Biochemist: The target is 2-C-methyl-D-erythritol 4-phosphate cytidylyltransferase from Chloroflexota: MYMTISAVIVAAGKSSRMDGANKIFSELNGESVLSYSLKVFTQRDIFQEIALVVSEFDYDKTCEYLKRFEEHNILLVTGGPRRQDSVKKGLDSLTKTSFVAIHDAARPCVSKEIIDQGIKVVSEYGSAIPVIPITSTIKLVDESGFILNTLDRNNLFEAQTPQFFNYEMIMKIHKNIVDSCTDDANMAELSGKDIKTFDGHPSNIKITSKSDLILAERFLEGQ

The starting minibinder is: MAEEVLRYVREGDFDRARALARELHRKAGKIIFSSKPLNEAYQRIMRRIMDAIDAEDREEAARLLESEEFRRLQEAVEEYARSQ

Modelled complex:
Amino acid sequence: MYMTISAVIVAAGKSSRMDGANKIFSELNGESVLSYSLKVFTQRDIFQEIALVVSEFDYDKTCEYLKRFEEHNILLVTGGPRRQDSVKKGLDSLTKTSFVAIHDAARPCVSKEIIDQGIKVVSEYGSAIPVIPITSTIKLVDESGFILNTLDRNNLFEAQTPQFFNYEMIMKIHKNIVDSCTDDANMAELSGKDIKTFDGHPSNIKITSKSDLILAERFLEGQ
Amino acid sequence: MAEEVLRYVREGDFDRARALARELHRKAGKIIFSSKPLNEAYQRIMRRIMDAIDAEDREEAARLLESEEFRRLQEAVEEYARSQ
């Protein structure tokens, strides 16, 4: 065995909630957001272990969903106070592996093609971050709400997940960095690592509102 | 299944020991994930066993697989399964 990959799926923290409930339990075409996010990993034999990280408050409800979702390779893990703490707990639950994919459970529309490309890129470069170009004008705004300037959006990209890394590298980074970071790529950047991107997709949205649920259903129907 | 993992460890067949230990964990995990304290305890000892196997540390892997802690956890998994 010369290349292995595992996954950490993050479903913990306050940002996962919508109207007081964890959005991973919302339904899309009769299936939970969680179910779609898990399927892209569980339907692939290449993932030797999958760590699903949930808040303590969601643990029992997640167990109910996993009973109906008959995948046998999921490690259910309790998260921490920050997203990066939850990722660390997921990483700590895995046995040794070559690479790891770190994914937001709130991105149920991620495609097989993105997973395949991420694996290819991480195998070559040690990291693989899906990105899409910024299409909107970006304004820098001060504390009082006045525009400071317009950013040049050329070479500005929106980061998505799954984010793929060499497992030992990202483990060391999570052990050593205590400052809050926006994503795992940000932590790797702060550690001085060169981080490789690849093409994401506009349909790989993160659900943050009820309108995103409607959009996600449409994207999943097109798959 | 645990006894077979120990046999492969003692024979120095760490590839087979690793594969079977993963299968052992997978089967137990399917049963116990709804018990948070049991699930967490089992994950912790399996991580230690797998680390020892990955290090090809025959003595430490065998020690963990023969430990009272592991024996009690295996019994707890069986008891939990019967209660479901």
């Amino acid at each position: 065995m010369y290349m292995t990959i595992s996954a950490v799926i993050v479903a913990a923290g306050k940002s996962s909630r919508m109207d007081g409930a964890n959005k991973i339990f919302s339904e899309l075409n009769g299936e939970s957001v969680l179910s779609y996010s898990l399927k892209v990993f569980t339907q692939r034999d290449i993932f030797q272990e999958i760590a699903l990280v949930v808040s303590e408050f969601d643990y029992d409800k997640t167990c109910e969903y996993l009973k109906r979702f008959e995948e046998h390779n999921i490690l259910l893990v309790t998260g921490g106070p920050r997203r990066q703490d939850s990722v660390k707990k997921g990483l700590d639950s895995l046995t040794k592996t070559s690479f790891v994919a770190i994914h937001d459970a709130a991105r149920p529309c991620v495609s097989k093609e993105i997973i395949d490309q991420g694996i290819k890129v991480v195998s070559e470069y040690g990291s693989a971050i899906p990105v899409i170009p910024i299409t909107s004008t970006i304004k820098l705004v001060d504390e009082s709400g006045f525009i400071l300037n317009t950013l040049d959006r050329n070479n500005l990209f929106e980061a998505q997940t799954p984010q793929f890394f060499n497992y030992e590298m990202i483990m060391k980074i999570h052990k050593n960095i205590v400052d809050s970071c926006t994503d795992d790529a940000n932590m790797a950047e702060l550690s001085g690592k060169d981080i490789k991107t690849f093409d994401g997709h506009p349909s790989n949205i993160k659900i943050t509102s009820k309108s995103d649920l409607i959009l996600a259903e449409r994207f999943l129907e097109g798959q | 299944m645990a006894e077979e993992v120990l046999r492969y460890v003692r024979e120095g067949d760490f590839d087979r020991a690793r594969a079977l230990a993963r299968e052992l964990h997978r089967k137990a995990g399917k049963i116990i994930f709804s018990s948070k304290p049991l699930n967490e305890a089992y994950q912790r000892i399996m991580r230690r066993i797998m680390d020892a196997i990955d290090a090809e540390d025959r003595e430490e892997a065998a020690r963990l697989l023969e430990s009272e802690e592991f024996r009690r956890l295996q019994e707890a998994v069986e008891e939990y399964a019967r209660s479901q």

Structural biologist: Nothing here is measured; the structures and the effects on binding are all computed predictions.

Biochemist: Judge the first step, asparagine 39 to methionine in the binder's third helix. Does binding drop?

Structural biologist: Yes, it is predicted to drop. Neither version can be placed reliably on the target, so contacts offer no explanation. The start remains the template, the best design so far, on which the next replacement is made.

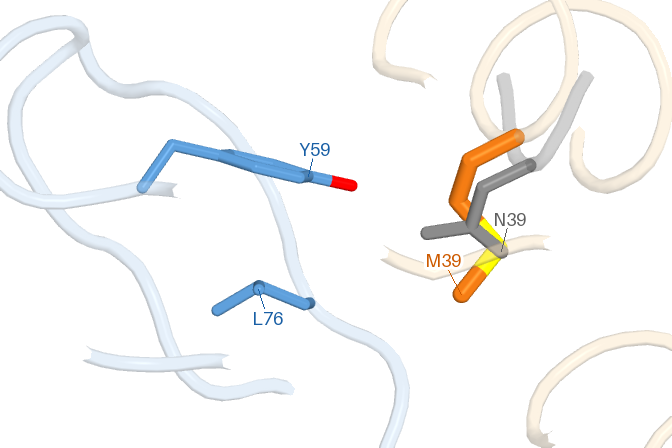
Asparagine 39 to methionine, with the old side chain gray, the new one orange, and target Tyr59 and Leu76 blue. Only one of the repeated predictions is pictured each time, with dashes for its possible hydrogen bonds; the text goes by what most predictions agree on, which may be fewer bonds.

Biochemist: Is complex formation favoured or disfavoured by arginine 22 to methionine, in helix 2?

Structural biologist: Favoured, the predictions say. The binder now has a credible placement, with Met22 against target Gln48. An uncharged, flexible side chain may settle there more easily. Met22 joins the template.

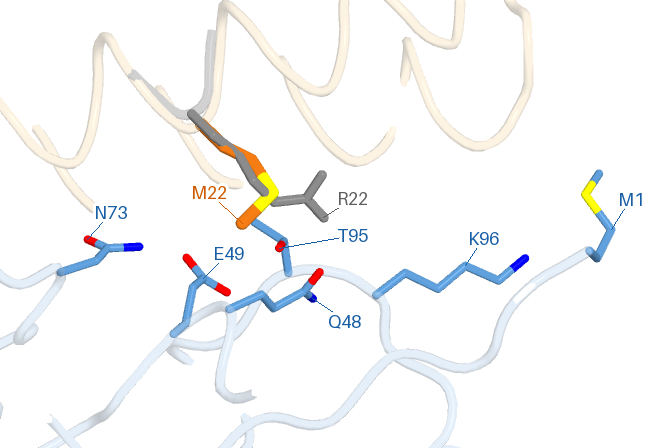
Arginine 22 to methionine, with target Gln48, Glu49 and Thr95.

Biochemist: Rate arginine 47 to lysine, in helix 3, as positive, negative or null for affinity.

Structural biologist: Strongly positive, as modelled. Arginine hydrogen-bonds to the target backbone at Asp92 and Leu94. Lysine keeps the Leu94 bond and rests against Asp92. Both carry positive charge, so lysine's smaller tip perhaps fits better. It carries forward.

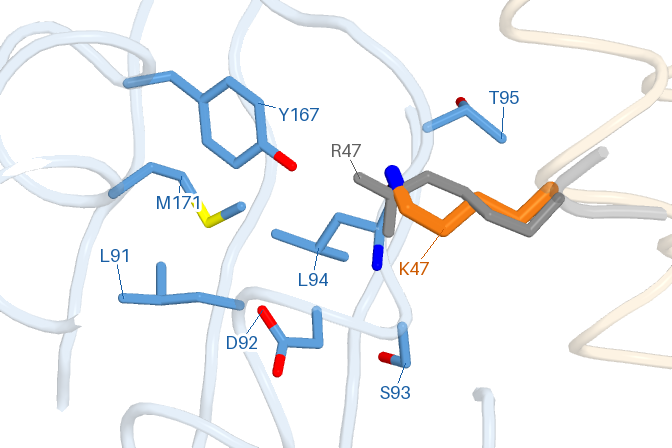
Arginine 47 to lysine, with target Asp92, Ser93 and Leu94.

Biochemist: Tighter or looser after lysine 36 to valine, in helix 3?

Structural biologist: Much looser, by prediction. Lysine touches target Tyr59 and Thr78, whereas valine reaches only Tyr59. Binder Lys47 and Asp54 also lose their packing against target Asp92 and Lys96, respectively. Valine may be too short, and Lys36 stays.

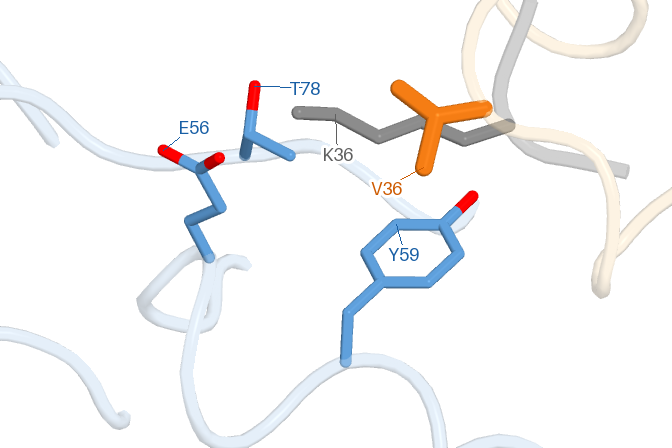
Lysine 36 to valine, with target Glu56, Tyr59 and Thr78.

Biochemist: Would lysine 47 to arginine with aspartate 54 to glutamate, both in helix 3, be a step backward?

Structural biologist: Yes, predicted binding worsens greatly. Arg47 bonds to the target backbone at Asp92 instead of Leu94, and Glu54 gives up aspartate's contact with target Lys96. Binder Arg18 loses its bond to Lys96 too. The blame cannot be divided, and neither replacement is kept.

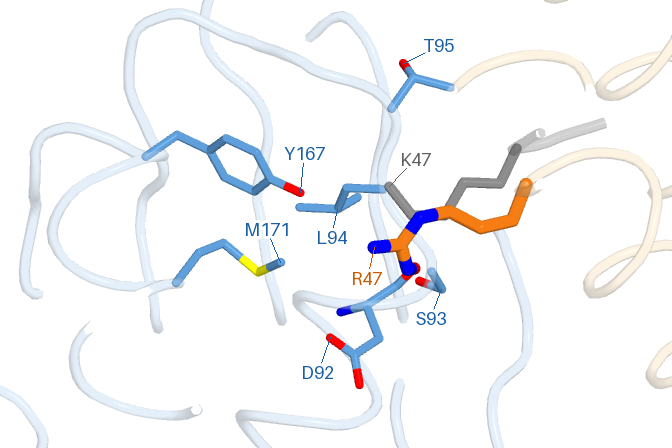
Lysine 47 to arginine, with target Asp92 and Leu94.

Biochemist: Briefly, how does lysine 36 to histidine change binding?

Structural biologist: It severely erodes predicted binding. The template has lysine lying against target Tyr59 and Thr78, but this variant has no dependable placement to compare. It is dropped.

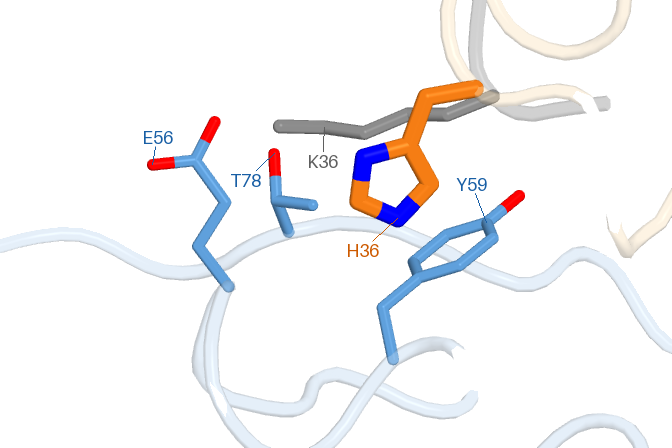
Lysine 36 to histidine, with target Glu56, Tyr59 and Thr78.

Biochemist: Judge lysine 36 to tyrosine. Does binding drop?

Structural biologist: Yes, sharply in the prediction, and the placement is again uncertain. Valine, histidine and tyrosine all lack lysine's flexible reach and full positive charge, which may matter near target Glu56. The template keeps Lys36.

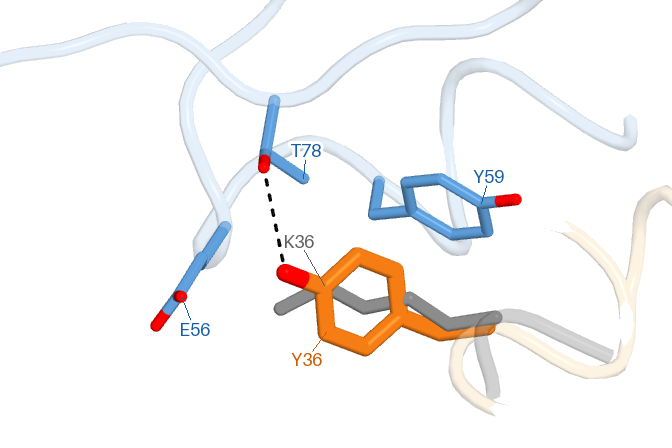
Lysine 36 to tyrosine, with target Glu56, Tyr59 and Thr78.

Biochemist: Does methionine 50 to lysine, in helix 3, favour or disfavour the complex?

Structural biologist: It is predicted to favour it. Lysine preserves methionine's contact with target Thr95 and adds a salt bridge to Glu49, a plausible source of the gain. Binder Arg26 also shifts from target Asn73 to Glu70 and Glu71, though binder Arg18 and Asp54 lose contacts with target Lys96. Lys50 enters the template.

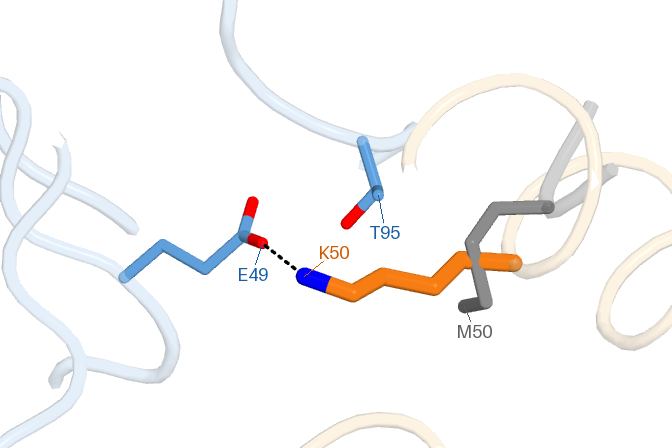
Methionine 50 to lysine, with target Glu49 and Thr95.

Biochemist: Is phenylalanine 33 to tyrosine, in helix 2, positive, negative or null for affinity?

Structural biologist: Strongly negative, as computed. Both residues bond through their backbone to target Tyr59 and lie against Leu66 and Leu76, and tyrosine adds Cys63, so local contacts don't explain it. The cost may lie elsewhere: binder Arg18 and Arg26 lose hydrogen bonds to target Gln48 and Glu70, respectively. Tyrosine is discarded.

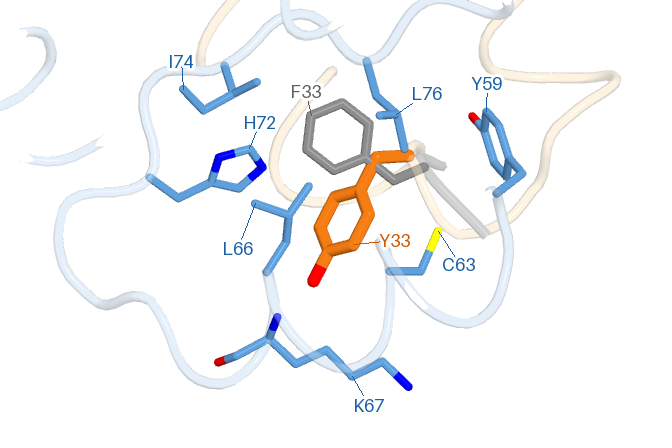
Phenylalanine 33 to tyrosine, with target Tyr59, Cys63, Leu66 and Leu76.

Biochemist: Tighter or looser after lysine 50 to tyrosine plus aspartate 51 to serine, in helix 3?

Structural biologist: Far looser is the expectation, with no reliable placement. The pair removes Lys50's salt bridge to target Glu49 and the aspartate that bonds to target Lys96's backbone. Either loss could matter, and the template stands.

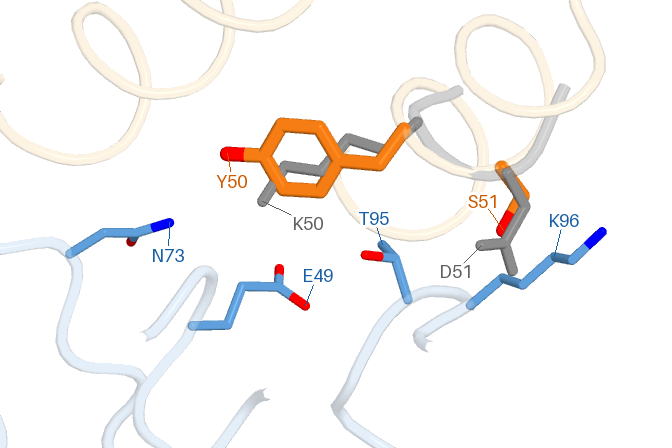
Lysine 50 to tyrosine and aspartate 51 to serine, with target Glu49, Thr95 and Lys96.

Biochemist: Would glutamate 40 to aspartate, in helix 3, set the binder back?

Structural biologist: Yes, modelled binding worsens. Either residue only grazes target Thr78. However, binder Arg18 leaves target Gln48 for Thr95 and the like-charged Lys96, while binder Arg26 loses its bond to target Glu70. The harm may be indirect. Glu40 stays.

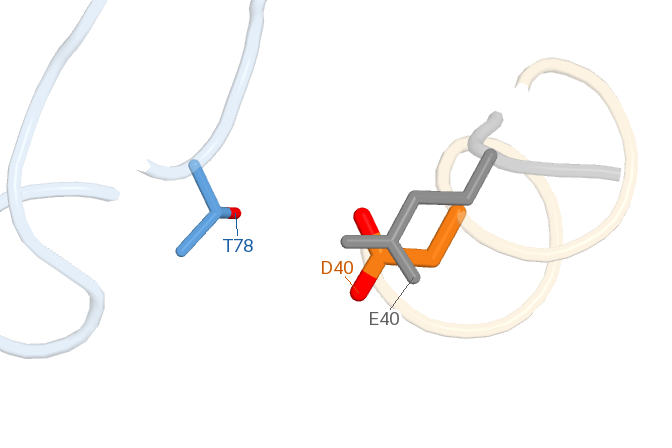
Glutamate 40 to aspartate, with target Thr78.

Biochemist: How do lysine 30 to alanine and phenylalanine 33 to arginine, together in helix 2, change binding?

Structural biologist: They boost predicted binding. Alanine touches target Glu70 just as lysine does. Arg33 retains phenylalanine's contacts, reaches target Cys63 and hydrogen-bonds to the backbone of Ile74. Its hydrocarbon stem seems to stand in for the ring while its tip supplies a donor. Neither replacement can be credited alone, and both carry forward.

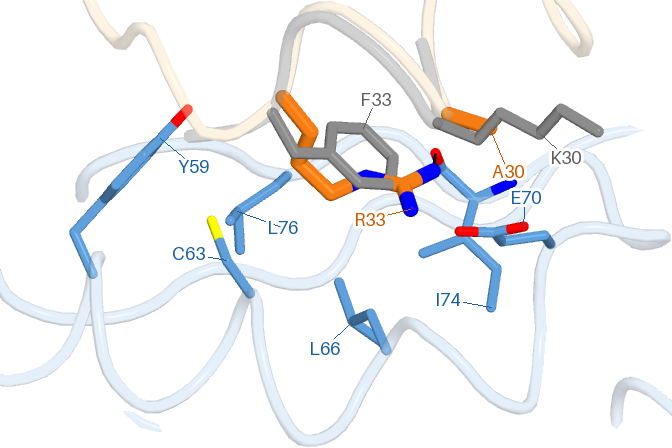
Lysine 30 to alanine and phenylalanine 33 to arginine, with target Leu66, Glu70, Ile74 and Leu76.

Biochemist: Judge aspartate 54 to valine, in helix 3. Does binding drop?

Structural biologist: No, it is predicted to climb. Aspartate just brushes target Lys96, and valine brushes Thr95 and Lys96, which explains little. Binder Arg18 gains packing and a hydrogen bond with target Tyr2, though that need not be the cause. Val54 joins the template.

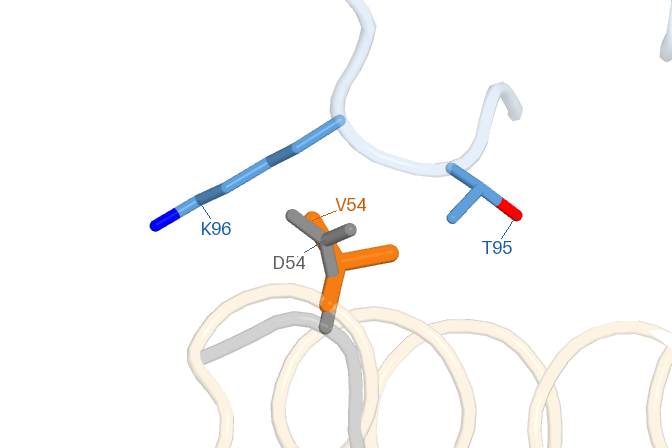
Aspartate 54 to valine, with target Thr95 and Lys96.

Biochemist: Is the complex favoured or disfavoured by glutamine 43 to alanine, in helix 3?

Structural biologist: Neither; predicted formation is about the same. Glutamine's bond to the backbone of target Leu76 disappears, and alanine makes no lasting contact. Binder Arg18 also releases target Tyr2, suggesting these interactions are dispensable. The template retains Gln43.

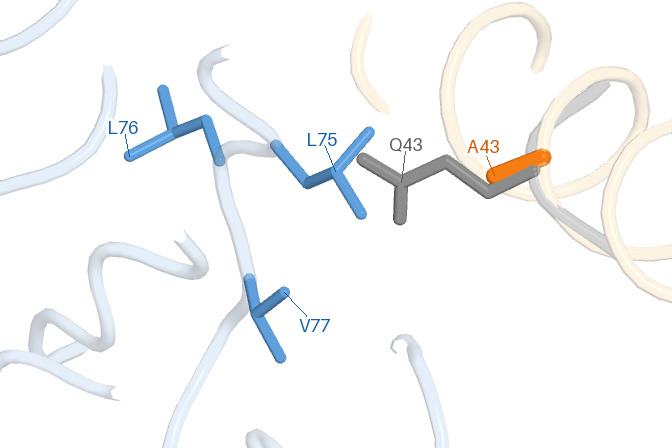
Glutamine 43 to alanine, with target Leu75, Leu76 and Val77.

Biochemist: Rate arginine 33 to lysine for affinity: positive, negative or null?

Structural biologist: Null, most likely, by prediction. Lysine keeps the bonds to target Tyr59 and Ile74 and the packing on both leucines, losing Cys63, while binder Arg18 again leaves target Tyr2. Either long, positive side chain appears to serve. Arg33 stays.

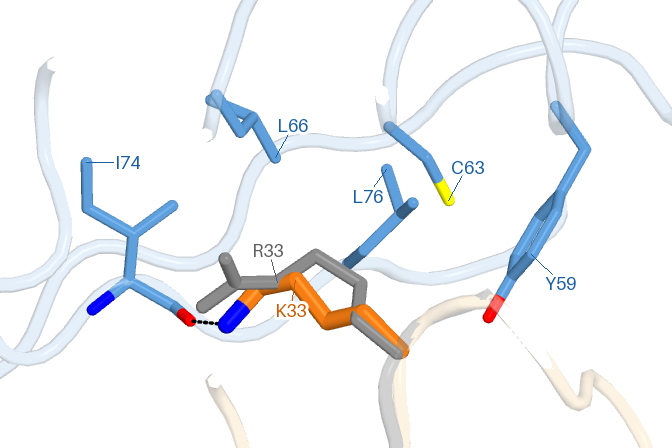
Arginine 33 to lysine, with target Tyr59, Leu66, Ile74 and Leu76.

Biochemist: Tighter or looser after lysine 47 to tryptophan?

Structural biologist: Much looser, as modelled. Tryptophan keeps the bond to target Leu94 and adds one to Asp92's backbone, but the binder shifts. Its Lys36 comes off target Thr78, its Asp51 loses the bond to target Lys96, and its Arg18 stops packing against target Tyr2. As with arginine, extra bulk may be the trouble. Lys47 remains.

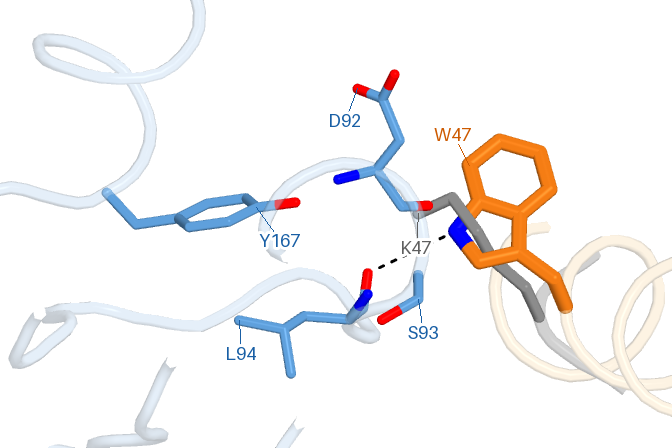
Lysine 47 to tryptophan, with target Asp92, Ser93 and Leu94.

Biochemist: Would serine 34 to tyrosine, in the loop between helices 2 and 3, be a step backward?

Structural biologist: No, predicted binding more or less stands still. Serine hardly meets target Cys63, whereas tyrosine rests on Cys63 and Glu64 and hydrogen-bonds to the latter. Binder Arg18 and Arg33 lose target Tyr2 and Leu76, respectively, perhaps cancelling the gain. Ser34 is kept.

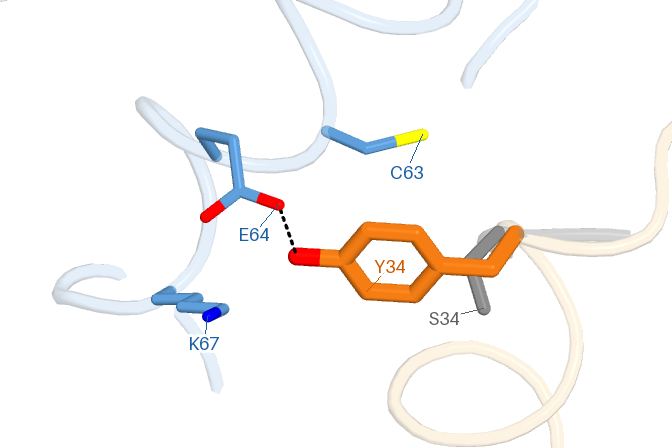
Serine 34 to tyrosine, with target Cys63, Glu64 and Lys67.

Biochemist: Which design ranks best overall?

Structural biologist: The template carrying Met22, Ala30, Arg33, Lys47, Lys50 and Val54. It has a confidently modelled interface and is predicted to bind far better than the start: MAEEVLRYVREGDFDRARALAMELHRKAGAIIRSSKPLNEAYQRIMKRIKDAIVAEDREEAARLLESEEFRRLQEAVEEYARSQ

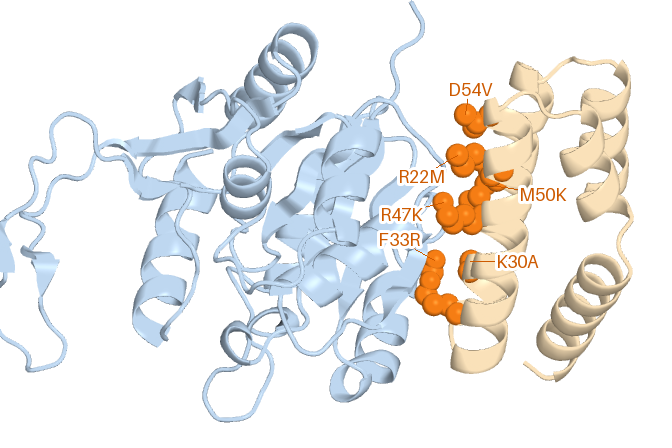
The whole final complex, with the target pale blue, the binder pale orange and side chains that differ from the start as orange spheres.

Biochemist: What does this target want from a binder?

Structural biologist: The predictions favour long, flexible, positive side chains that pack along their stems and bond at their tips. On binder helix 3, that means Lys36 across target Tyr59 and Thr78 with a salt bridge to Glu56, Lys47 at the backbone of target Leu94, and Lys50 paired with target Glu49. Binder Asn39 and Asp51 add hydrogen bonds to the target backbone.

On helix 2, they favour Met22 against target Glu49 and Thr95, Arg26 along the target loop from Glu70 to Asn73, and, alongside Ala30, arginine or lysine at 33 to cover the target's leucines and bond to its Ile74. At the binder's rim, valine is preferred to aspartate at 54 and glutamate to aspartate at 40, while 43 tolerates alanine and 34 tyrosine.

They argue against valine or the rings tried at binder position 36, bulkier residues at 47, tyrosine at 33, methionine at 39, and giving up Lys50 and Asp51 together. An added local contact may bring no predicted benefit when others are lost across the interface.